# Reading a minibinder's interface with MarR

The target is the multiple antibiotic resistance protein MarR from a Burkholderiaceae bacterium: MTRHYDAYVAPTGLKNTQYSLLSHVVLLGPIKPSALAARMRLDASTLTRNLQPLVAQGWLTQGPGDDARSRLIEATEAGRAKRTEGQRAWKQAQLALNARLGSDRVAALHALIDDCMAQLDAADDDQGEVR

The starting binder has 68 residues: SDPEKMLKVIMSIAKRVLKEGDKAAIKLIPIYVQDDFAENGIPLDDKLLKKATRLIIRLVKRFIKKSQ

Structure prediction before any mutation:
Amino acid sequence: MTRHYDAYVAPTGLKNTQYSLLSHVVLLGPIKPSALAARMRLDASTLTRNLQPLVAQGWLTQGPGDDARSRLIEATEAGRAKRTEGQRAWKQAQLALNARLGSDRVAALHALIDDCMAQLDAADDDQGEVR
Amino acid sequence: SDPEKMLKVIMSIAKRVLKEGDKAAIKLIPIYVQDDFAENGIPLDDKLLKKATRLIIRLVKRFIKKSQ
């Protein structure tokens, strides 16, 4: 499944893992490396290696200085634009997968969530159980 | 099955967001859904992503309210 998404994201110049990292920084930045690593469930050395190519491409920045506390990670304008390219590619991957799997499988997922929401609405009216 | 997998993933994400306990976790819900659905082979479209995100937020809020 992840190979499917990588194939669609690759023309943007992103691996799926790079798209995920870029997305986290766009949403959470400016952010300390330690906080970002914790949020993504990565060790520090893995995060450091994964950041390097994105910084080199100009999509992320780390703050200047010798102190790790001052090295906040932030997405650049180019990085935000690149993330938007990645989102479009992800959408195409999703559409292709859904077409391959068929409309009945996708419709069943929609129906389940709609049912869950309806049951939560009913529970609110009855002061009912949390689902 | 796809519906059973989806429910398990949604509940897992809700528990994660509840444990993280901050507004940043709420912002990340769409990313968590995209990543975890892809990892589990669950199909996704824009509407389903929005529905799943809203459901997860409702579940988290209800759990917080019930635990108070």

The binder has three helices. Helices 1 and 3 lie along a hydrophobic stripe of the target, formed by L109, L112, I113, M117 and L120. Helix 2 faces the target's S20, H24 and W90, and the loop after it passes the target's Q94 and N98. Acidic binder residues pair with the target's R39 and R105.

All structures and binding effects here, however plausible, are computed rather than measured. Each candidate is compared with the parent sequence, meaning the best design so far.

## Around R39 and the hydrophobic stripe

The first candidate is R16E+Q34S+E39Q+I42Y. Binder R16 hydrogen-bonds to the backbone of target R39 and lies against target R41, while Q34 rests on target W90. I42 grazes target L109, and E39 has no steady partner. The model says these mutations greatly weaken the interface.

E16 gains a salt bridge to target R41 and Y42 settles against L109, but the bond to R39 and the contact at position 34 disappear. The binder's loop also loses its backbone bond to target N98. These losses may outweigh the improved charge pairing.

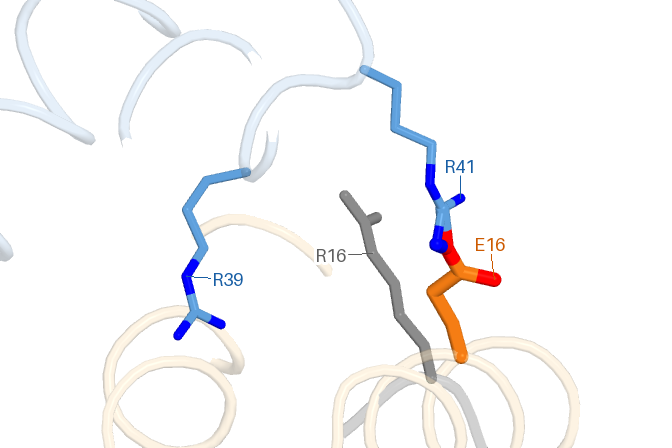
R16E beside target R39 and R41, with the old side chain gray, the new one orange and target residues blue. In every panel, a dashed line is a polar contact in that particular model; a bond that most other predictions lack is treated as absent in the text.

I10E changes a helix 1 isoleucine that leans on target I113. Following I10E, the complex is predicted to be about equally stable. The glutamate only brushes I113, suggesting that this contact contributes little. The parent sequence stays.

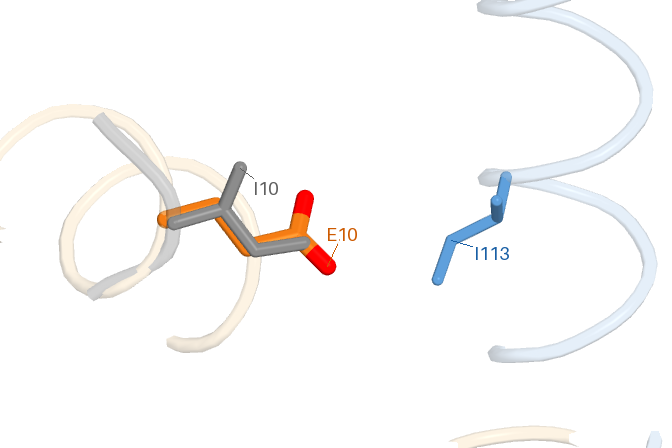
I10E beside target I113.

K51W replaces a helix 3 lysine that hydrogen-bonds to target H110, forms a salt bridge with D114 and touches I113. K51W weakens predicted binding. Tryptophan reaches target I113 and M117 but gives up both polar bonds, and binder I10, L48 and L55 all lose touch with I113. The bulky ring probably crowds its neighbours.

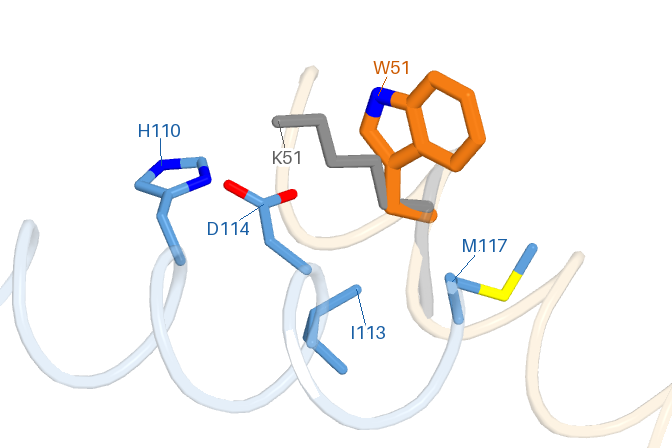
K51W with target H110, I113, D114 and M117.

## The loop and helix 2

L44Y alters a loop leucine that rests against target Q94 and bonds through its backbone to N98. In the model, this variant should bind more tightly than the parent sequence. Tyrosine keeps those contacts and adds hydrogen bonds to target W90 and Q94. A ring tipped with a hydroxyl seems well suited to this partly polar patch. L44Y is carried forward.

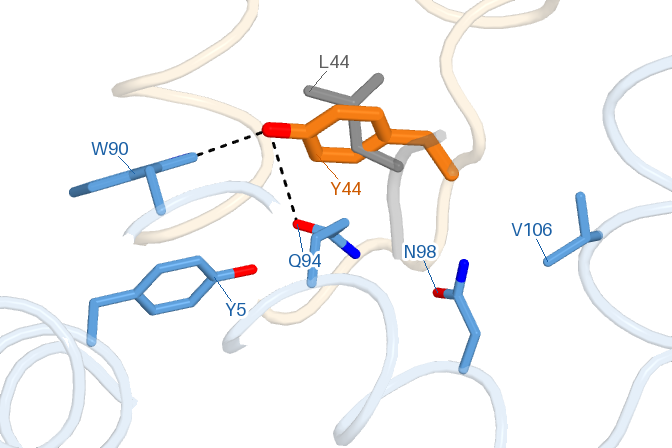
L44Y among target Y5, W90, Q94, N98 and V106.

I42M+P43L changes the preceding loop residues. I42 skims target Q94, L97 and L109, while P43 sits against L101, V106 and L109. This variant probably binds much worse, according to the prediction.

M42 remains peripheral. L43 spreads across target L97, L101, G102, R105 and V106 but leaves L109, and binder L55 loses target I113. Proline restricts the backbone, so it may hold the loop in a useful shape, though the paired change cannot establish that.

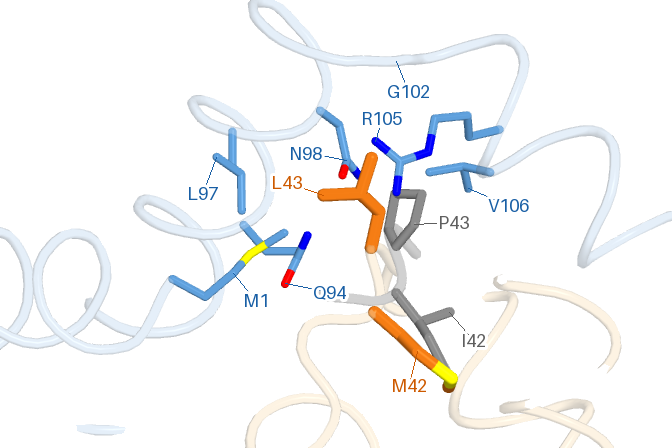
P43L and I42M with target M1, Q94, L97, N98, G102, R105 and V106.

I31L+D35E lies in helix 2, where I31 touches target S23, H24 and L27, and D35 now only just reaches S20 and W90. The model says the pair strengthens the interface. L31 keeps the same partners, and E35 hydrogen-bonds to target S20. Glutamate's longer reach may help, as may the preference of both new residues for helices. Both join the parent sequence.

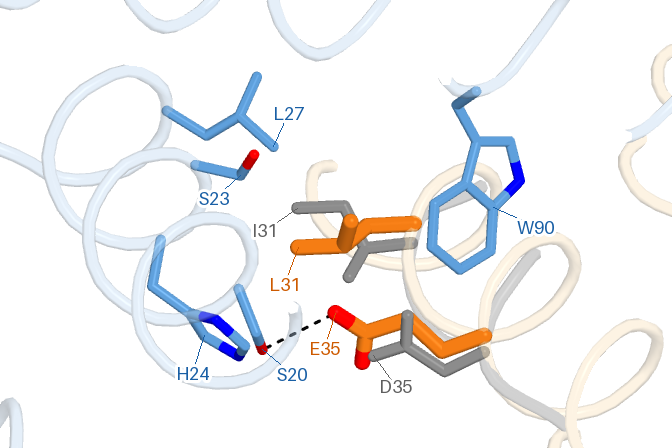
I31L and D35E with target S20, S23, H24, L27 and W90.

## The binder's ends and central contacts

P3H replaces a proline at the start of helix 1 that touches target L109. Following P3H, the modelled complex is about as stable as before. Histidine contacts target A108 and L112 instead, apparently an even trade, and is not adopted here.

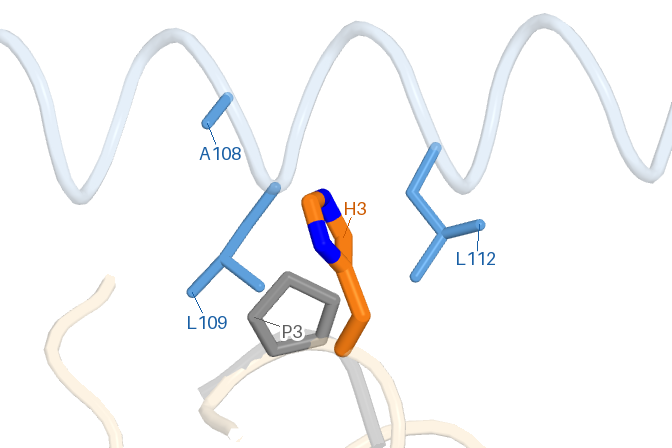
P3H near target A108, L109 and L112.

A25V+Y32L+G41L+K65Y changes residues with only glancing contacts: A25 with target R39, Y32 with H24 and R39, G41 with M1 and L101, and K65 with V130. The combination sharply weakens predicted binding.

The binder adopts a different pose, in which Y65 bonds to the backbone of target G128 and the other new residues find no steady partner. Losing glycine's flexibility could strain the loop, but the contacts do not identify a cause.

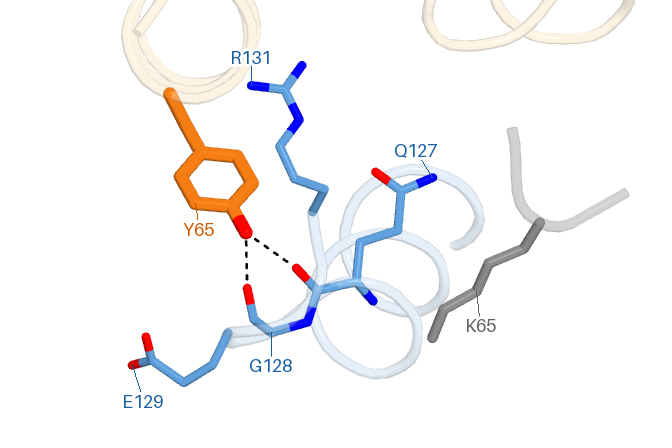
K65Y near target Q127, G128, E129 and R131, with the old binder laid onto the new pose.

R16K+R62P replaces the arginine bonded to the backbone of target R39, along with a helix 3 arginine that lies on target L120 and pairs with D124. This variant is expected to bind less tightly than the parent sequence. K16 merely grazes target R41, and P62 has no lasting contact. Either loss could matter, and proline is also likely to distort the helix.

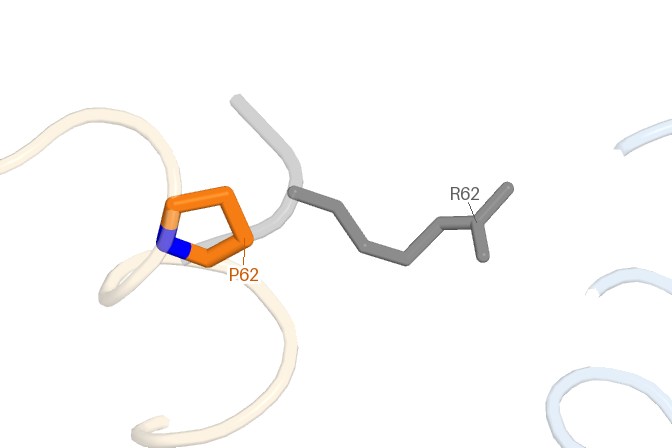
R62P, with the old binder laid onto the new pose and no target residue close enough to draw.

E35R+Y44E revisits the glutamate bonded to target S20 and the tyrosine bonded to target W90 and Q94. The prediction is that this variant probably binds worse. R35 finds no stable partner, while E44 keeps the bonds to Q94 and N98 but not W90. The missing links to S20 and W90 are a plausible explanation.

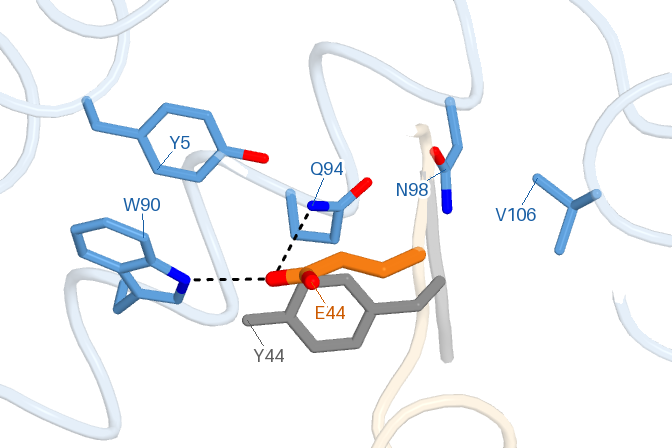
Y44E among target Y5, W90, Q94, N98 and V106.

P3H+M6A+Y32R+K65R spans all three helices. P3 touches target L109, and M6 lies against L109, L112 and I113. Y32 lightly contacts target H24 and R39, as K65 does V130. The model says this set strengthens the interface.

H3 again meets target A108 and L112, while A6 retains only faint contact. R32 hydrogen-bonds to the backbone of target R39, and R65 forms a salt bridge with D124. Since P3H alone changes little, the arginines are plausible contributors, though neither is tested separately. All four mutations are carried forward.

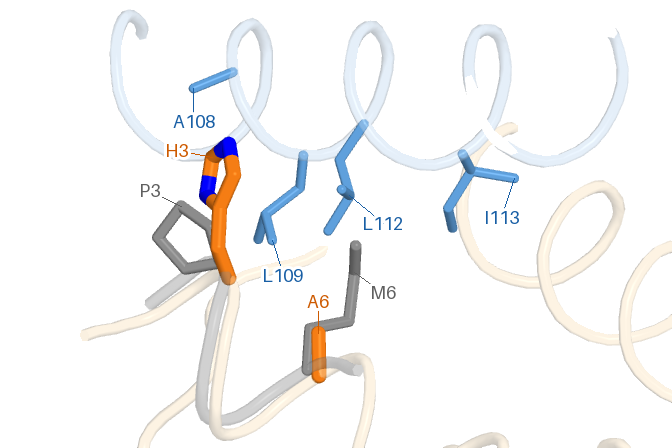
P3H and M6A with target A108, L109, L112 and I113.

D2E+A6S+E35L+E39R comes next. D2 pairs with target R105 and touches L109, A6 skims L109 and L112, E35 bonds to S20, and E39 rests against T2. Following these mutations, the complex is computed to be about equally stable, so the parent sequence stays.

E2 keeps the salt bridge, and S6 and R39 of the binder make only light contact. L35 exchanges the hydrogen bond for packing against target Y19, S20 and W90, which may compensate.

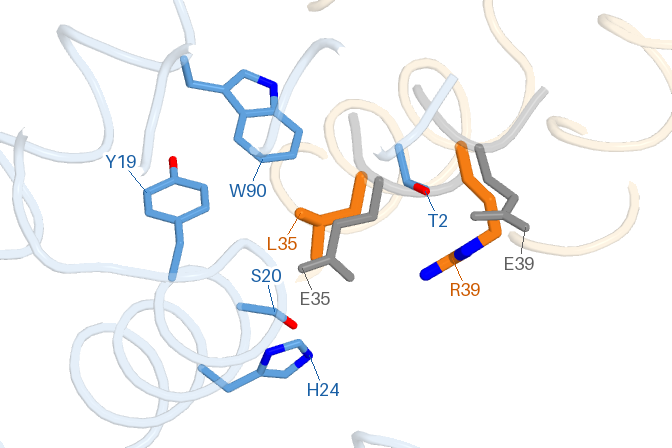
E35L and E39R with target T2, Y19, S20, H24 and W90.

## Helix 3 and the neighbouring loop

A38N+L55E changes an alanine against target Y5 and W90, and a leucine against target I113, C116 and M117. The pair greatly weakens predicted binding. N38 keeps its neighbours, but E55 loses C116, and binder Y44 no longer bonds to target W90. Placing a charge on the hydrophobic stripe is probably costly, although crowding by asparagine may contribute.

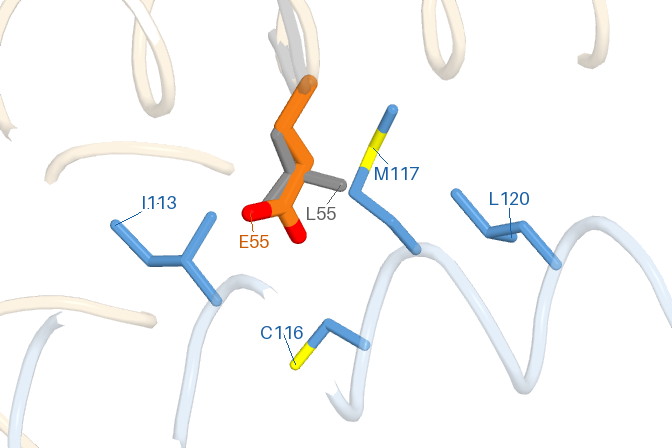
L55E facing target I113, C116, M117 and L120.

L28F+Y44S+L48Q+K51Y alters well-connected residues. Binder L28 touches the target's H24, L28 and R39, and Y44 engages target W90, Q94 and N98. L48 sits on target L109, H110 and I113, while K51 bonds to H110 and D114. By prediction, this variant should bind far less tightly than the parent sequence.

The model cannot place the binder reliably, so no new contacts can be read. Disturbing so much of the interface at once may be the reason.

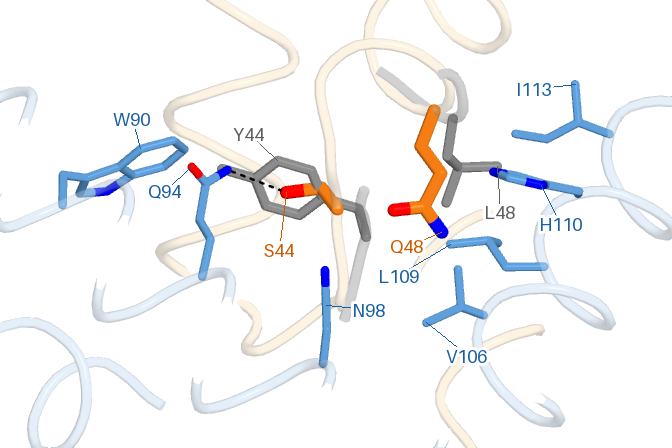
Y44S and L48Q with target W90, Q94, N98, V106, L109, H110 and I113.

D2T+E20R+D45E+R58H changes charged residues. D2 pairs with target R105, E20 with R39, and R58 with D121 and D124, while D45 hydrogen-bonds to H110. This variant probably binds worse, the model suggests.

E45 keeps its bond, but the salt bridges vanish at the other positions. H58 still touches target M117 and L120, and R20 now faces the like charge of target R39. Poorer charge matching is the likely cause.

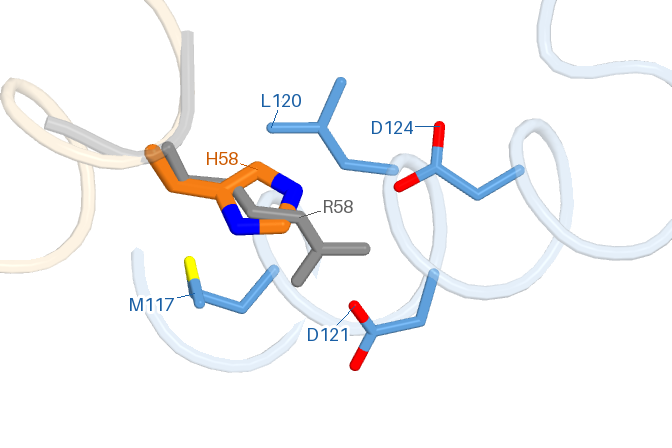
R58H with target M117, L120, D121 and D124.

L31I+D45F restores isoleucine beside target S23, H24 and L27, and replaces the aspartate that touches target V106 and bonds to H110. The model says this greatly weakens the interface. I31 keeps the same neighbours, whereas F45 lies against target L95, N98 and V106 and leaves H110. Losing that polar link may be costly, but the reversal at position 31 could share responsibility.

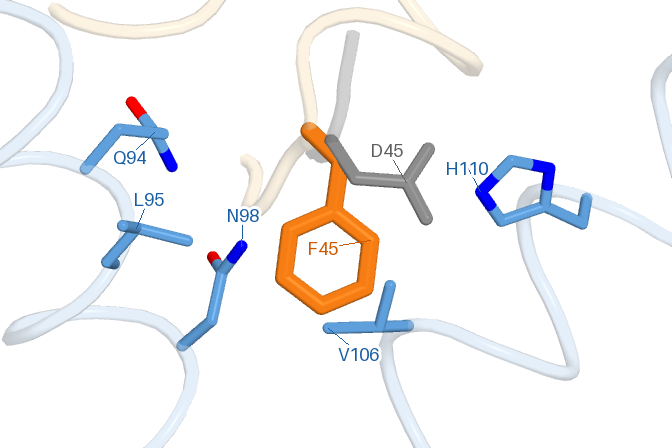
D45F with target Q94, L95, N98, V106 and H110.

## The whole interface

The best design carries P3H+M6A+I31L+Y32R+D35E+L44Y+K65R. It has a confidently modelled interface and is predicted to bind far better than the starting design: SDHEKALKVIMSIAKRVLKEGDKAAIKLIPLRVQEDFAENGIPYDDKLLKKATRLIIRLVKRFIRKSQ

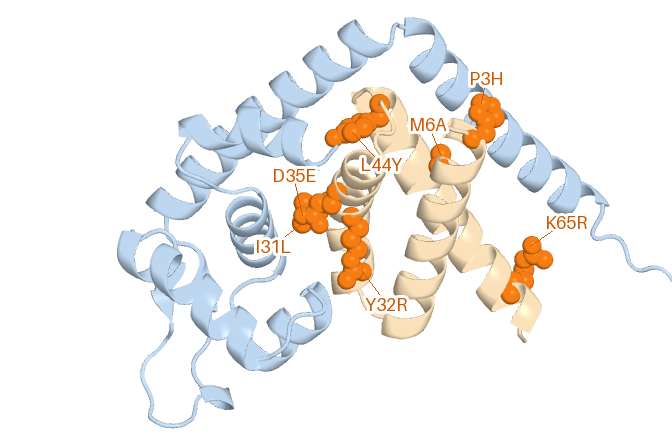
The final complex, with the target pale blue, the binder pale orange and side chains that differ from the start as orange spheres.

The predictions favor hydrophobic residues at binder positions 48 and 55, against the target's stripe, and leucines at 28 and 31, near target H24. In the loop, they favor P43, an acidic residue at 45 for target H110, and especially tyrosine at 44, the only gain traced to a single mutation.

Around these, the favored designs match the target's charges. Acidic binder residues at 2, 20 and 22 meet target R105 and R39, while K51, R58, R62 and R65 meet target D114, D121 and D124. Binder R16 and R32 bond to the backbone of target R39. Position 35 appears to accept glutamate or leucine, and positions 3, 6 and 10 look tolerant.

The predictions argue against bulky aromatics at 45 and 51, a charge at 55, proline within helix 3 and the removal of salt bridges. Apart from K51W, these warnings come from combined mutations, so each is an inference.